Biochemist: The target is a carrier domain-containing protein from Actinomycetes, possibly just one domain of it.

Its sequence is: MTAQSTSTTDEVTAVVREFITRLSGRPGIEDDRPLISGGVLDSIAAVQMVDFVERTFHVEVTDEDLELVNFDSVRGLAALVARRVAAA

The starting minibinder is: SELERAVRLARPLYIFYEQLKEAGIDLDSLKEAIREFWRDLRRDEELFREFKEEIDFEAFERLIEEVQ

Structure prediction before any mutation:
């Protein structure tokens, strides 16, 4: 629940950023930093992110959502989550 | 259910495999995950039979053949 979409996006981004920090072992990752394509995370991380999103936010990631760009940055993943939460 | 989870895990494995391969990204960890998923799935004969009925198994089998 949120009073504003910006507030919801900020909360989602914080949760996603924390997860990416833990998965990568790197603090201070910029939200636009390329994760998989930039070598911060390996290829299995894409699947780990799908699992994290579905379990943490209780949403379904669809086949159409399974595009690298959605899983290649904190900002991209947070935007995907926000869309799925709003559609739920 | 165990079946729903297996089907859900298989989708991102094969969809991301093709995208990451096209992007030139190192696939070693994803390939290993695909091999482990396949091995684990086949240990449970009842689940495996049901899994084959629920997905496009021919597409998934082609992925398995490429990865091995």
């Amino acid at each position: 629940m949120t009073a504003q979409s910006t507030s919801t996006t900020d909360e989602v981004t914080a949760v996603v950023r924390e997860f990416i920090t833990r998965l990568s072992g790197r603090p201070g990752i910029e939200d636009d930093r390329p994760l998989i394509s930039g070598g911060v995370l390996d290829s299995i991380a894409a699947v780990q992110m799908v699992d994290f999103v579905e379990r943490t936010f209780h949403v379904e990631v669809t086949d159409e959502d399974l595009e690298l760009v959605n899983f290649d940055s904190v900002r991209g993943l947070a935007a995907l989550v926000a869309r799925r939460v709003a559609a739920a | 259910s165990e079946l729903e989870r297996a089907v859900r895990l298989a989708r991102p494995l094969y969809i991301f495999y093709e995208q990451l391969k096209e992007a030139g990204i190192d696939l070693d960890s994803l390939k290993e995950a695909i091999r482990e998923f396949w091995r684990d799935l086949r240990r449970d004969e009842e689940l495996f039979r049901e899994f084959k009925e629920e997905i496009d198994f021919e597409a998934f089998e082609r992925l398995i053949e490429e990865v091995q």

Where do they meet?

Structural biologist: On a largely helical patch of the target, where hydrophobic Ile44, Ala46, Val47, Val50, Leu66, Leu68 and Phe71 lie alongside Ser43 and the acidic Asp42, Glu54, Asp63 and Glu67. The binder covers it with its first two helices and their connecting loop. Every structure and binding effect here is computed, and none is measured.

Biochemist: The first trial pairs Arg8Glu with Leu30Lys. In binder helix 1, Arg8 forms a salt bridge with target Glu54; in helix 2, Leu30 rests against target Ser43 and hydrogen-bonds to it through the backbone. Before I order this, does it hurt binding?

Structural biologist: Yes, predicted binding suffers badly, and the variant cannot be placed reliably on the target. Glutamate may repel target Glu54, and lysine may be costly in a leucine's snug position, but the effects cannot be separated. The starting design remains the parent sequence.

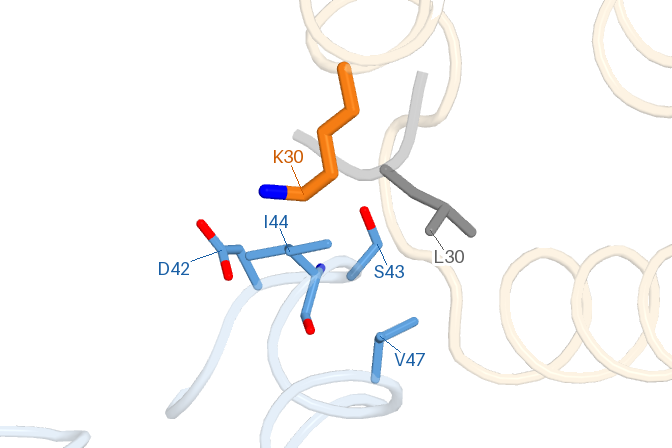
Leu30Lys, overlaid on the parent's pose, with the old side chain gray, the new one orange, and target Asp42, Ser43, Ile44 and Val47 blue. The close-ups each come from a single predicted structure, whose polar contacts are dashed; the text counts only contacts that most of the models share.

Biochemist: Binder Arg5, in helix 1, has no lasting target contact. Is Arg5Asn harmful or helpful?

Structural biologist: Neither; it is predicted to be roughly neutral. Asparagine finds no steady partner either, which probably explains it. Arg5 stays.

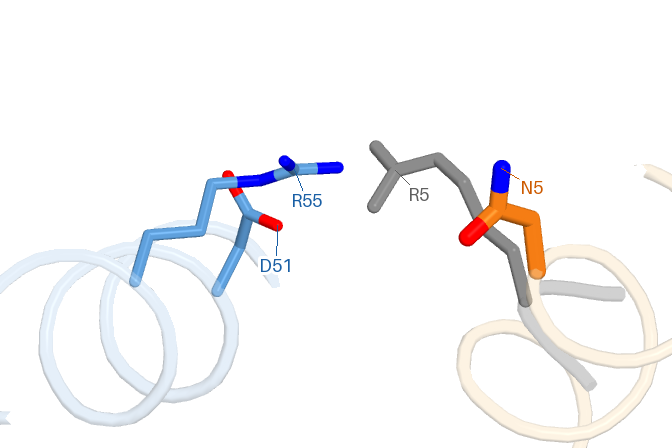
Arg5Asn, with target Asp51 and Arg55.

Biochemist: In binder helix 1, Leu13 grazes target Val47, and Leu20 lies against target Ser43 and Leu68. Characterise the outcome of Leu13Phe with Leu20Phe.

Structural biologist: Improved predicted binding, so both enter the parent sequence. Phe13 settles against target Val47, and Phe20 adds target Ala46. Target Val47 also trades its packing with binder Pro12 for binder Phe16. The larger rings plausibly fill the hydrophobic surface better, though neither can take sole credit.

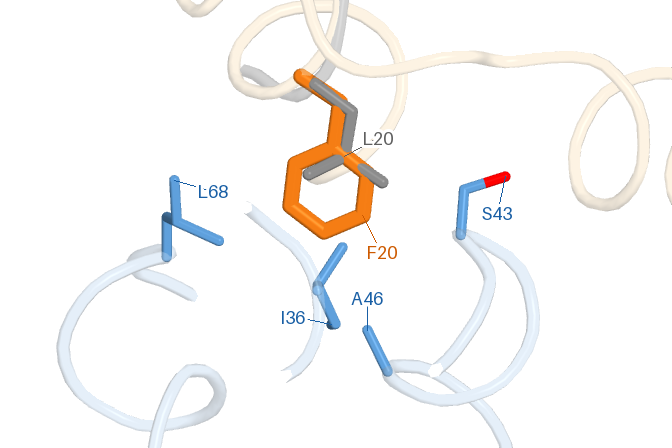
Leu20Phe, with target Ile36, Ser43, Ala46 and Leu68.

Biochemist: Binder Gln19 hydrogen-bonds to the target backbone at Leu66 and Leu68 and touches Glu67 between them. The binder's own Glu54, in helix 3, has no steady target contact. With Gln19Lys and Glu54Arg, would the complex be more or less stable?

Structural biologist: More stable, as modelled, and both carry forward. Lys19 exchanges those hydrogen bonds for a salt bridge with target Glu67, while Arg54 stays unengaged. Both make the binder more positive, which may suit this acidic site, so the bridge need not be the whole explanation.

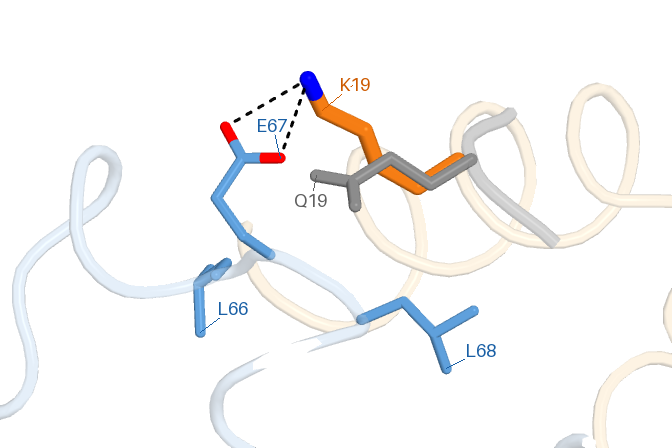
Gln19Lys, with target Leu66, Glu67 and Leu68.

Biochemist: Binder Phe16 sits among target Ala46, Val47, Val50, Leu66 and Phe71, and binder Phe20 now meets target Ile36, Ser43, Ala46 and Leu68. Before I order Phe16Tyr with Phe20Ala, do they hurt binding?

Structural biologist: Yes, the predicted loss is large, and both are dropped. Tyr16 touches only target Ala46 and Leu68, and Ala20 loses hold of the target. The hydroxyl probably fits poorly among nonpolar groups, while alanine leaves a gap.

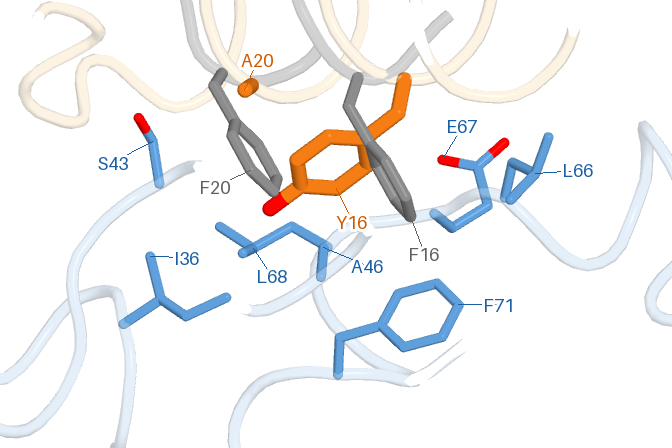
Phe16Tyr and Phe20Ala, with target Ile36, Ala46, Leu66, Leu68 and Phe71.

Biochemist: Asp26, in the binder's loop, uses its backbone to hydrogen-bond to target Ser43. Is Asp26Asn harmful or helpful?

Structural biologist: Roughly neutral in the prediction. Asparagine keeps the bond, as one would expect for a main-chain interaction. The parent sequence retains Asp26.

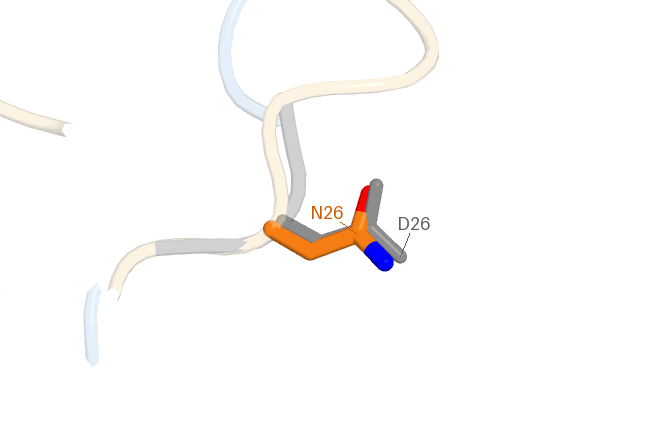
Asp26Asn, with no target residue near enough to draw.

Biochemist: Characterise Phe16Trp with Asp26Tyr, replacing that central ring and the same loop residue.

Structural biologist: Impaired predicted binding, so neither is kept. Tyr26 preserves the backbone bond. Trp16 gains target Glu67 and Leu68 but leaves Val47 and Val50; binder Phe20 loses target Leu68, and binder Lys19 picks up target Leu66. The bulkier ring may disturb its neighbours, although tyrosine could contribute.

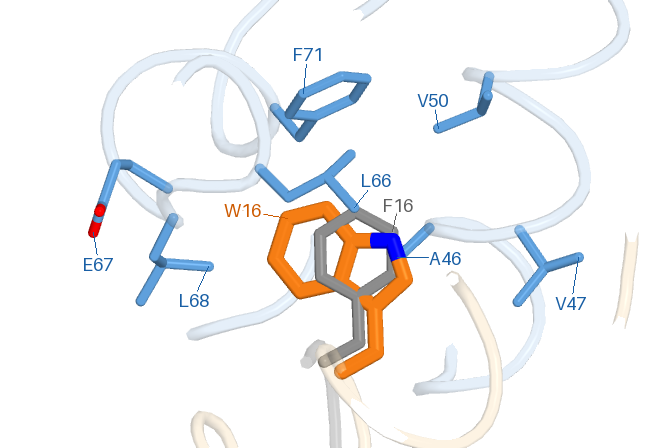
Phe16Trp, with target Ala46, Val47, Val50, Leu66, Glu67, Leu68 and Phe71.

Biochemist: In binder helix 2, Asp28 only brushes target Ser43. Binder Ser29 nestles against target Asp42 and Ile44, hydrogen-bonding to Asp42, Ser43 and the backbone of Ser43 and Ile44. Would Asp28Leu with Ser29Ala make the complex more or less stable?

Structural biologist: About equally stable, by prediction, and the parent sequence stands. Leu28 remains peripheral, and Ala29 keeps the packing without the hydrogen bonds. Small size may matter more there than the hydroxyl.

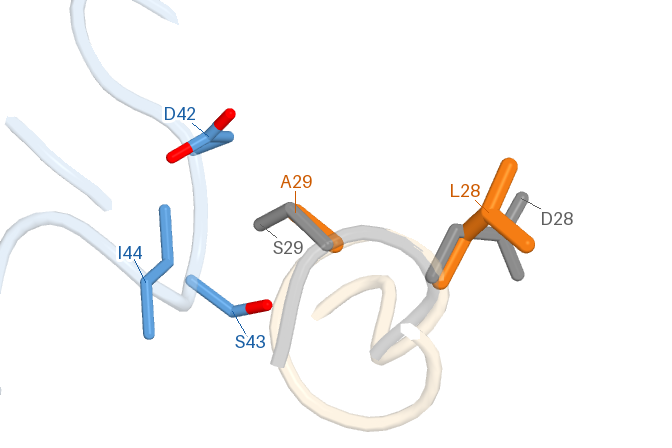
Ser29Ala and Asp28Leu, with target Asp42, Ser43 and Ile44.

Biochemist: Binder Ala33, a turn beyond Ser29, also touches target Ile44. Before Ser29Gln with Ala33Lys goes on the order sheet, does it hurt binding?

Structural biologist: Yes, computed binding falls sharply, and the pair is discarded. Both still touch target Ile44, and Gln29 touches target Asp42, but serine's hydrogen bonds vanish. The Ala29 variant tolerates that loss, so I suspect crowding by longer side chains, or lysine's charge beside a hydrophobic residue.

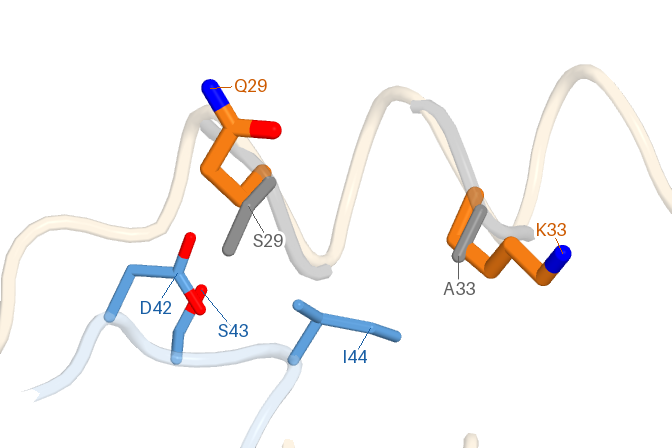
Ser29Gln and Ala33Lys, with target Asp42, Ser43 and Ile44.

Biochemist: Binder Arg11, in helix 1, forms a salt bridge with target Asp63, and binder Phe16 fills the hydrophobic centre. Is Arg11His with Phe16Ile harmful or helpful?

Structural biologist: Harmful, the prediction says, so neither stays. His11 hydrogen-bonds to target Asp63 in place of the bridge, and Ile16 misses target Val50 and Phe71. Isoleucine's shorter reach is a plausible cause, but this trial cannot isolate it.

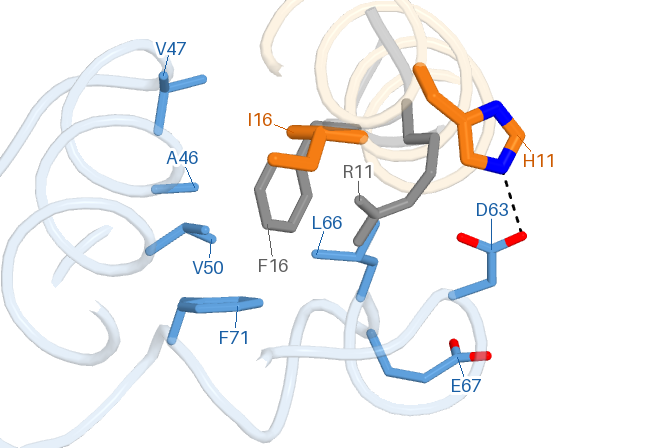
Phe16Ile and Arg11His, with target Val50, Asp63, Leu66 and Phe71.

Biochemist: Binder Pro12 now only skims target Val47 and Leu66. Characterise the outcome of Pro12Arg.

Structural biologist: Improved binding is predicted, and Arg12 joins the parent sequence. It lies along target Val50 and Leu66 and forms a salt bridge with target Glu54. Added packing, charge pairing and removing a proline from helix 1 could each help.

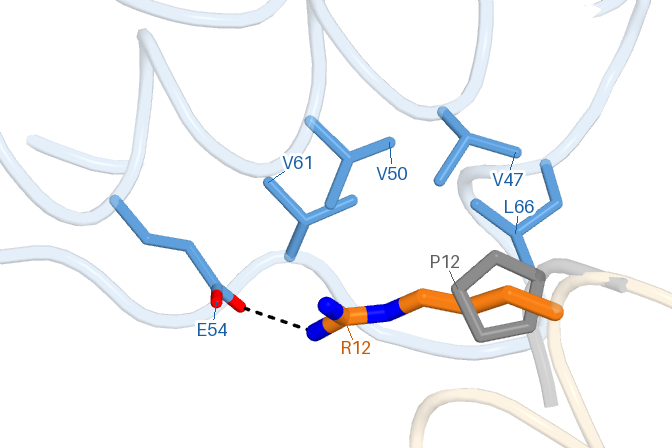
Pro12Arg, with target Val47, Val50, Glu54, Val61 and Leu66.

Biochemist: Binder Leu9 hardly reaches target Val47. With Leu9Tyr, would the complex be more or less stable?

Structural biologist: About equally stable, as computed, so Leu9 remains. Tyrosine packs against target Val47 and hydrogen-bonds to target Asp51; the contacts don't explain why that brings no gain.

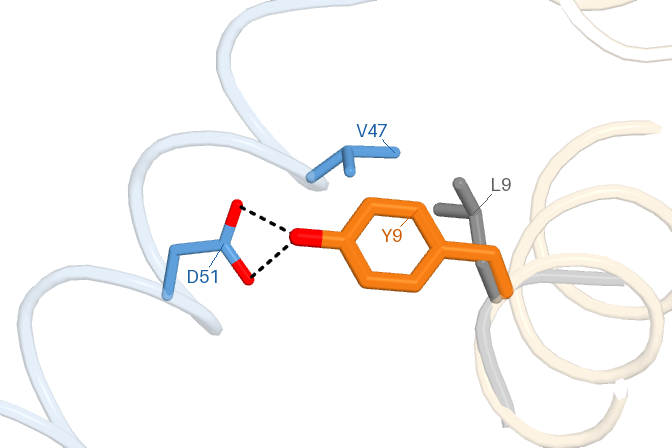
Leu9Tyr, with target Val47 and Asp51.

Biochemist: Binder Phe13 covers target Val47, and Ile25 in the binder's loop meets target Ile36, Ser37 and Leu68. Before I order Phe13Asn with Ile25Leu, do they hurt binding?

Structural biologist: Yes, predicted binding suffers, and both are left behind. Asn13 scarcely touches target Val47, and Leu25 loses target Ile36. A small polar residue and a differently branched one may each loosen the hydrophobic packing.

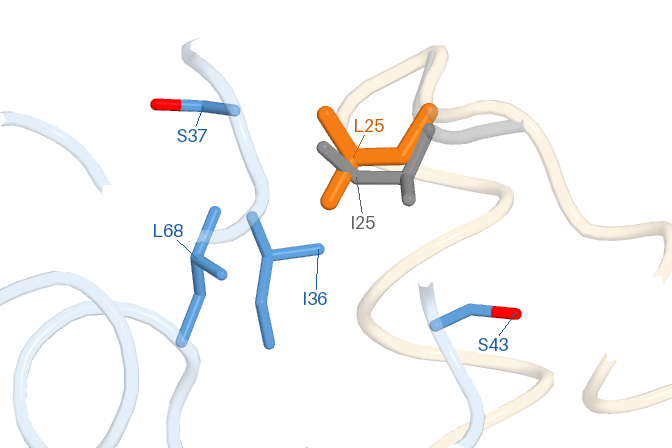
Ile25Leu, with target Ile36, Ser37, Ser43 and Leu68.

Biochemist: Is Arg11His alone harmful or helpful, given the arginine's bridge to target Asp63?

Structural biologist: Neither, by prediction, and Arg11 stays. Histidine makes only glancing contact with target Asp63, so the bridge looks dispensable. That points toward Phe16Ile in the earlier pair, although the parent sequence now includes Arg12.

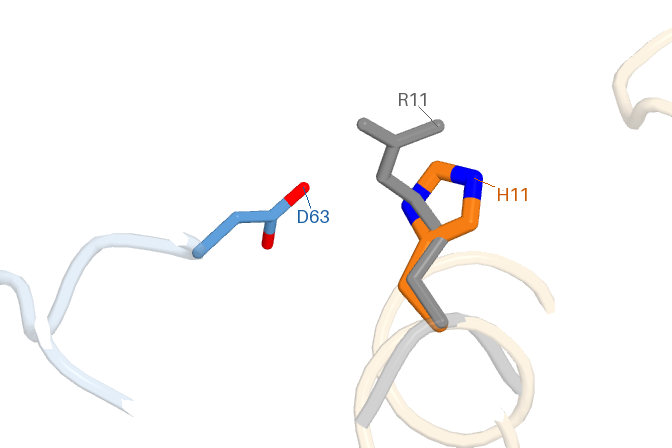
Arg11His, with target Asp63.

Biochemist: Binder Ala10 has no steady target partner, while binder Phe20 spans target Ile36, Ser43, Ala46 and Leu68. Characterise Ala10Gly with Phe20Leu.

Structural biologist: Essentially unchanged predicted binding; neither is adopted. Gly10 remains unengaged, Leu20 keeps only target Ser43 and Leu68, and binder Ile25 loses target Leu68. Leucine apparently supplies enough hydrophobic bulk in this background.

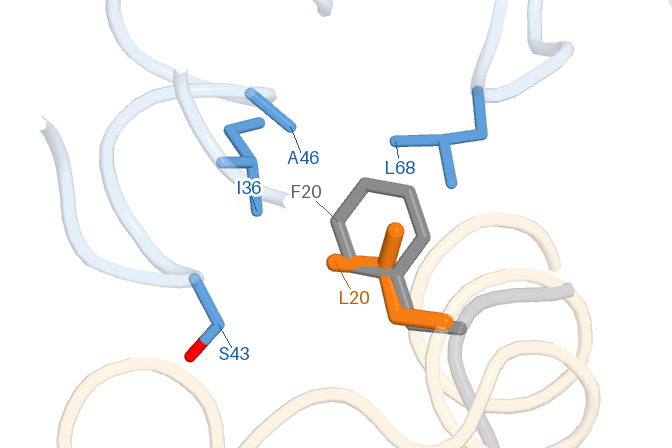
Phe20Leu, with target Ile36, Ser43, Ala46 and Leu68.

Biochemist: Binder Arg12 contacts target Val50, Leu66 and Glu54. Would Arg12Gln leave the complex more or less stable?

Structural biologist: About equally stable in the model, so Arg12 stays. Glutamine loses the salt bridge but retains the packing, and binder Arg8 gains a hydrogen bond to the backbone of target Val61. The advantage over proline may therefore lie in packing or helix geometry more than charge.

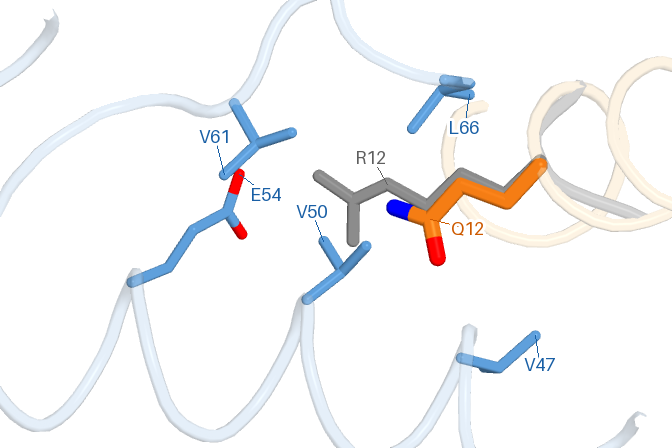
Arg12Gln, with target Val47, Val50, Glu54, Val61 and Leu66.

Biochemist: Back to binder Phe13, on target Val47. Before I order Phe13Trp, does it hurt binding?

Structural biologist: Yes, severely in the prediction, and it is rejected. Tryptophan keeps target Val47 and adds target Ile44, so the contacts don't account for the loss. Its larger ring may be hard to accommodate.

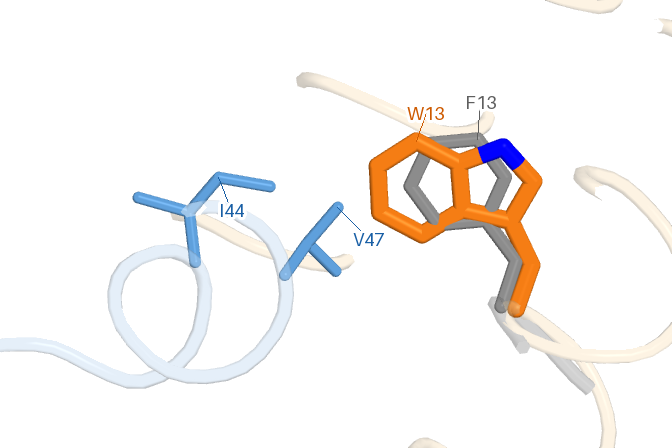
Phe13Trp, with target Ile44 and Val47.

Biochemist: And is Phe13Leu, at that same contact, harmful or helpful?

Structural biologist: Roughly neutral, as computed; Phe13 remains. Leucine just brushes target Ile44 and Val47, binder Leu30 gains target Ile44, and binder Ser29 loses its hydrogen bond to target Asp42. Leucine thus seems acceptable at either 13 or 20 when the other is phenylalanine.

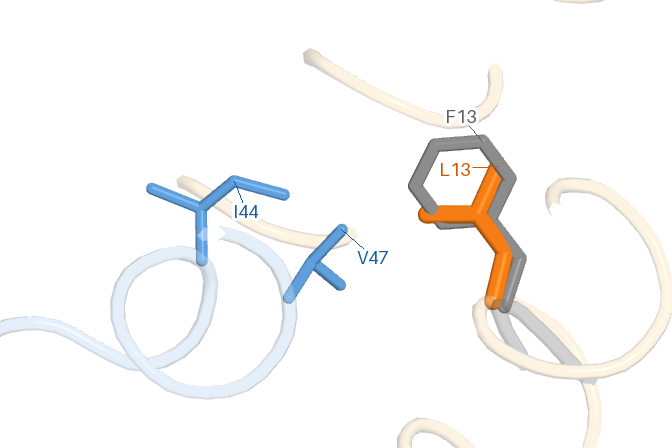
Phe13Leu, with target Ile44 and Val47.

Biochemist: Binder Ile15 leans on target Asp63 and Leu66. With Ile15Val, plus Phe13Trp over target Val47, would the complex be more or less stable?

Structural biologist: Much less stable, by prediction, so the parent sequence holds. Trp13 still touches target Val47, Val15 loses target Asp63, and binder Arg8 loses its bridge to target Glu54. Tryptophan alone causes a large predicted loss, so valine's share is unclear.

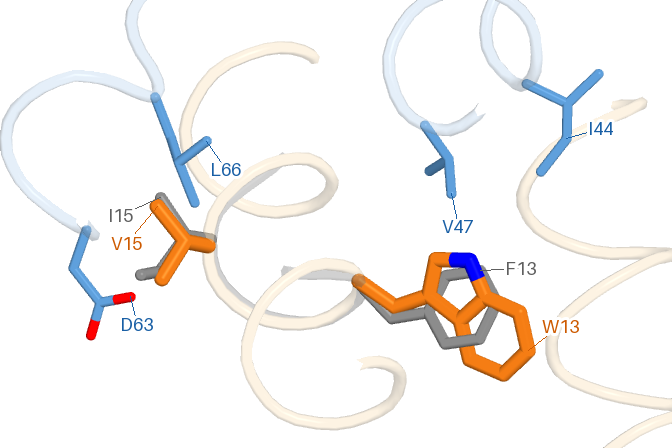
Ile15Val and Phe13Trp, with target Ile44, Val47, Asp63 and Leu66.

Biochemist: Which design comes out best overall?

Structural biologist: The one carrying Pro12Arg, Leu13Phe, Gln19Lys, Leu20Phe and Glu54Arg. Its predicted binding is far better than the starting design's, and its interface is modelled with confidence.

Its sequence is: SELERAVRLARRFYIFYEKFKEAGIDLDSLKEAIREFWRDLRRDEELFREFKERIDFEAFERLIEEVQ

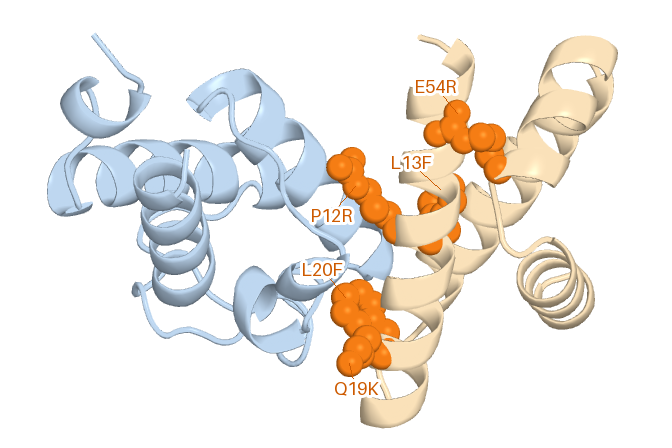
The final complex, with the target pale blue, the binder pale orange and side chains that differ from the start as orange spheres.

Biochemist: So what does this target want from a binder?

Structural biologist: The predictions favor a closely fitted hydrophobic face on helix 1, centred on binder Phe16 against target Ala46, Val47, Val50, Leu66 and Phe71. Around it, they favor phenylalanine at binder positions 13 and 20, with leucine tolerated at either, and arginine or glutamine at 12 to reach target Val50 and Leu66. Binder Ile15 and Ile25 extend that packing.

Near target Ser43 and Ile44, small residues seem preferred at binder positions 29 and 33, while 26 and 30 supply backbone hydrogen bonds. Binder Arg8 and Lys19 complement the acidic rim, though the salt bridges from 11 and 12 each appear dispensable.

The clearest things to avoid in the binder are tryptophan at 13 and proline at 12. The predictions also disfavor tyrosine, tryptophan or isoleucine at 16, alanine at 20, long side chains at 29 and 33, Phe13Asn with Ile25Leu, and Arg8Glu with Leu30Lys, but those warnings all rest on paired substitutions.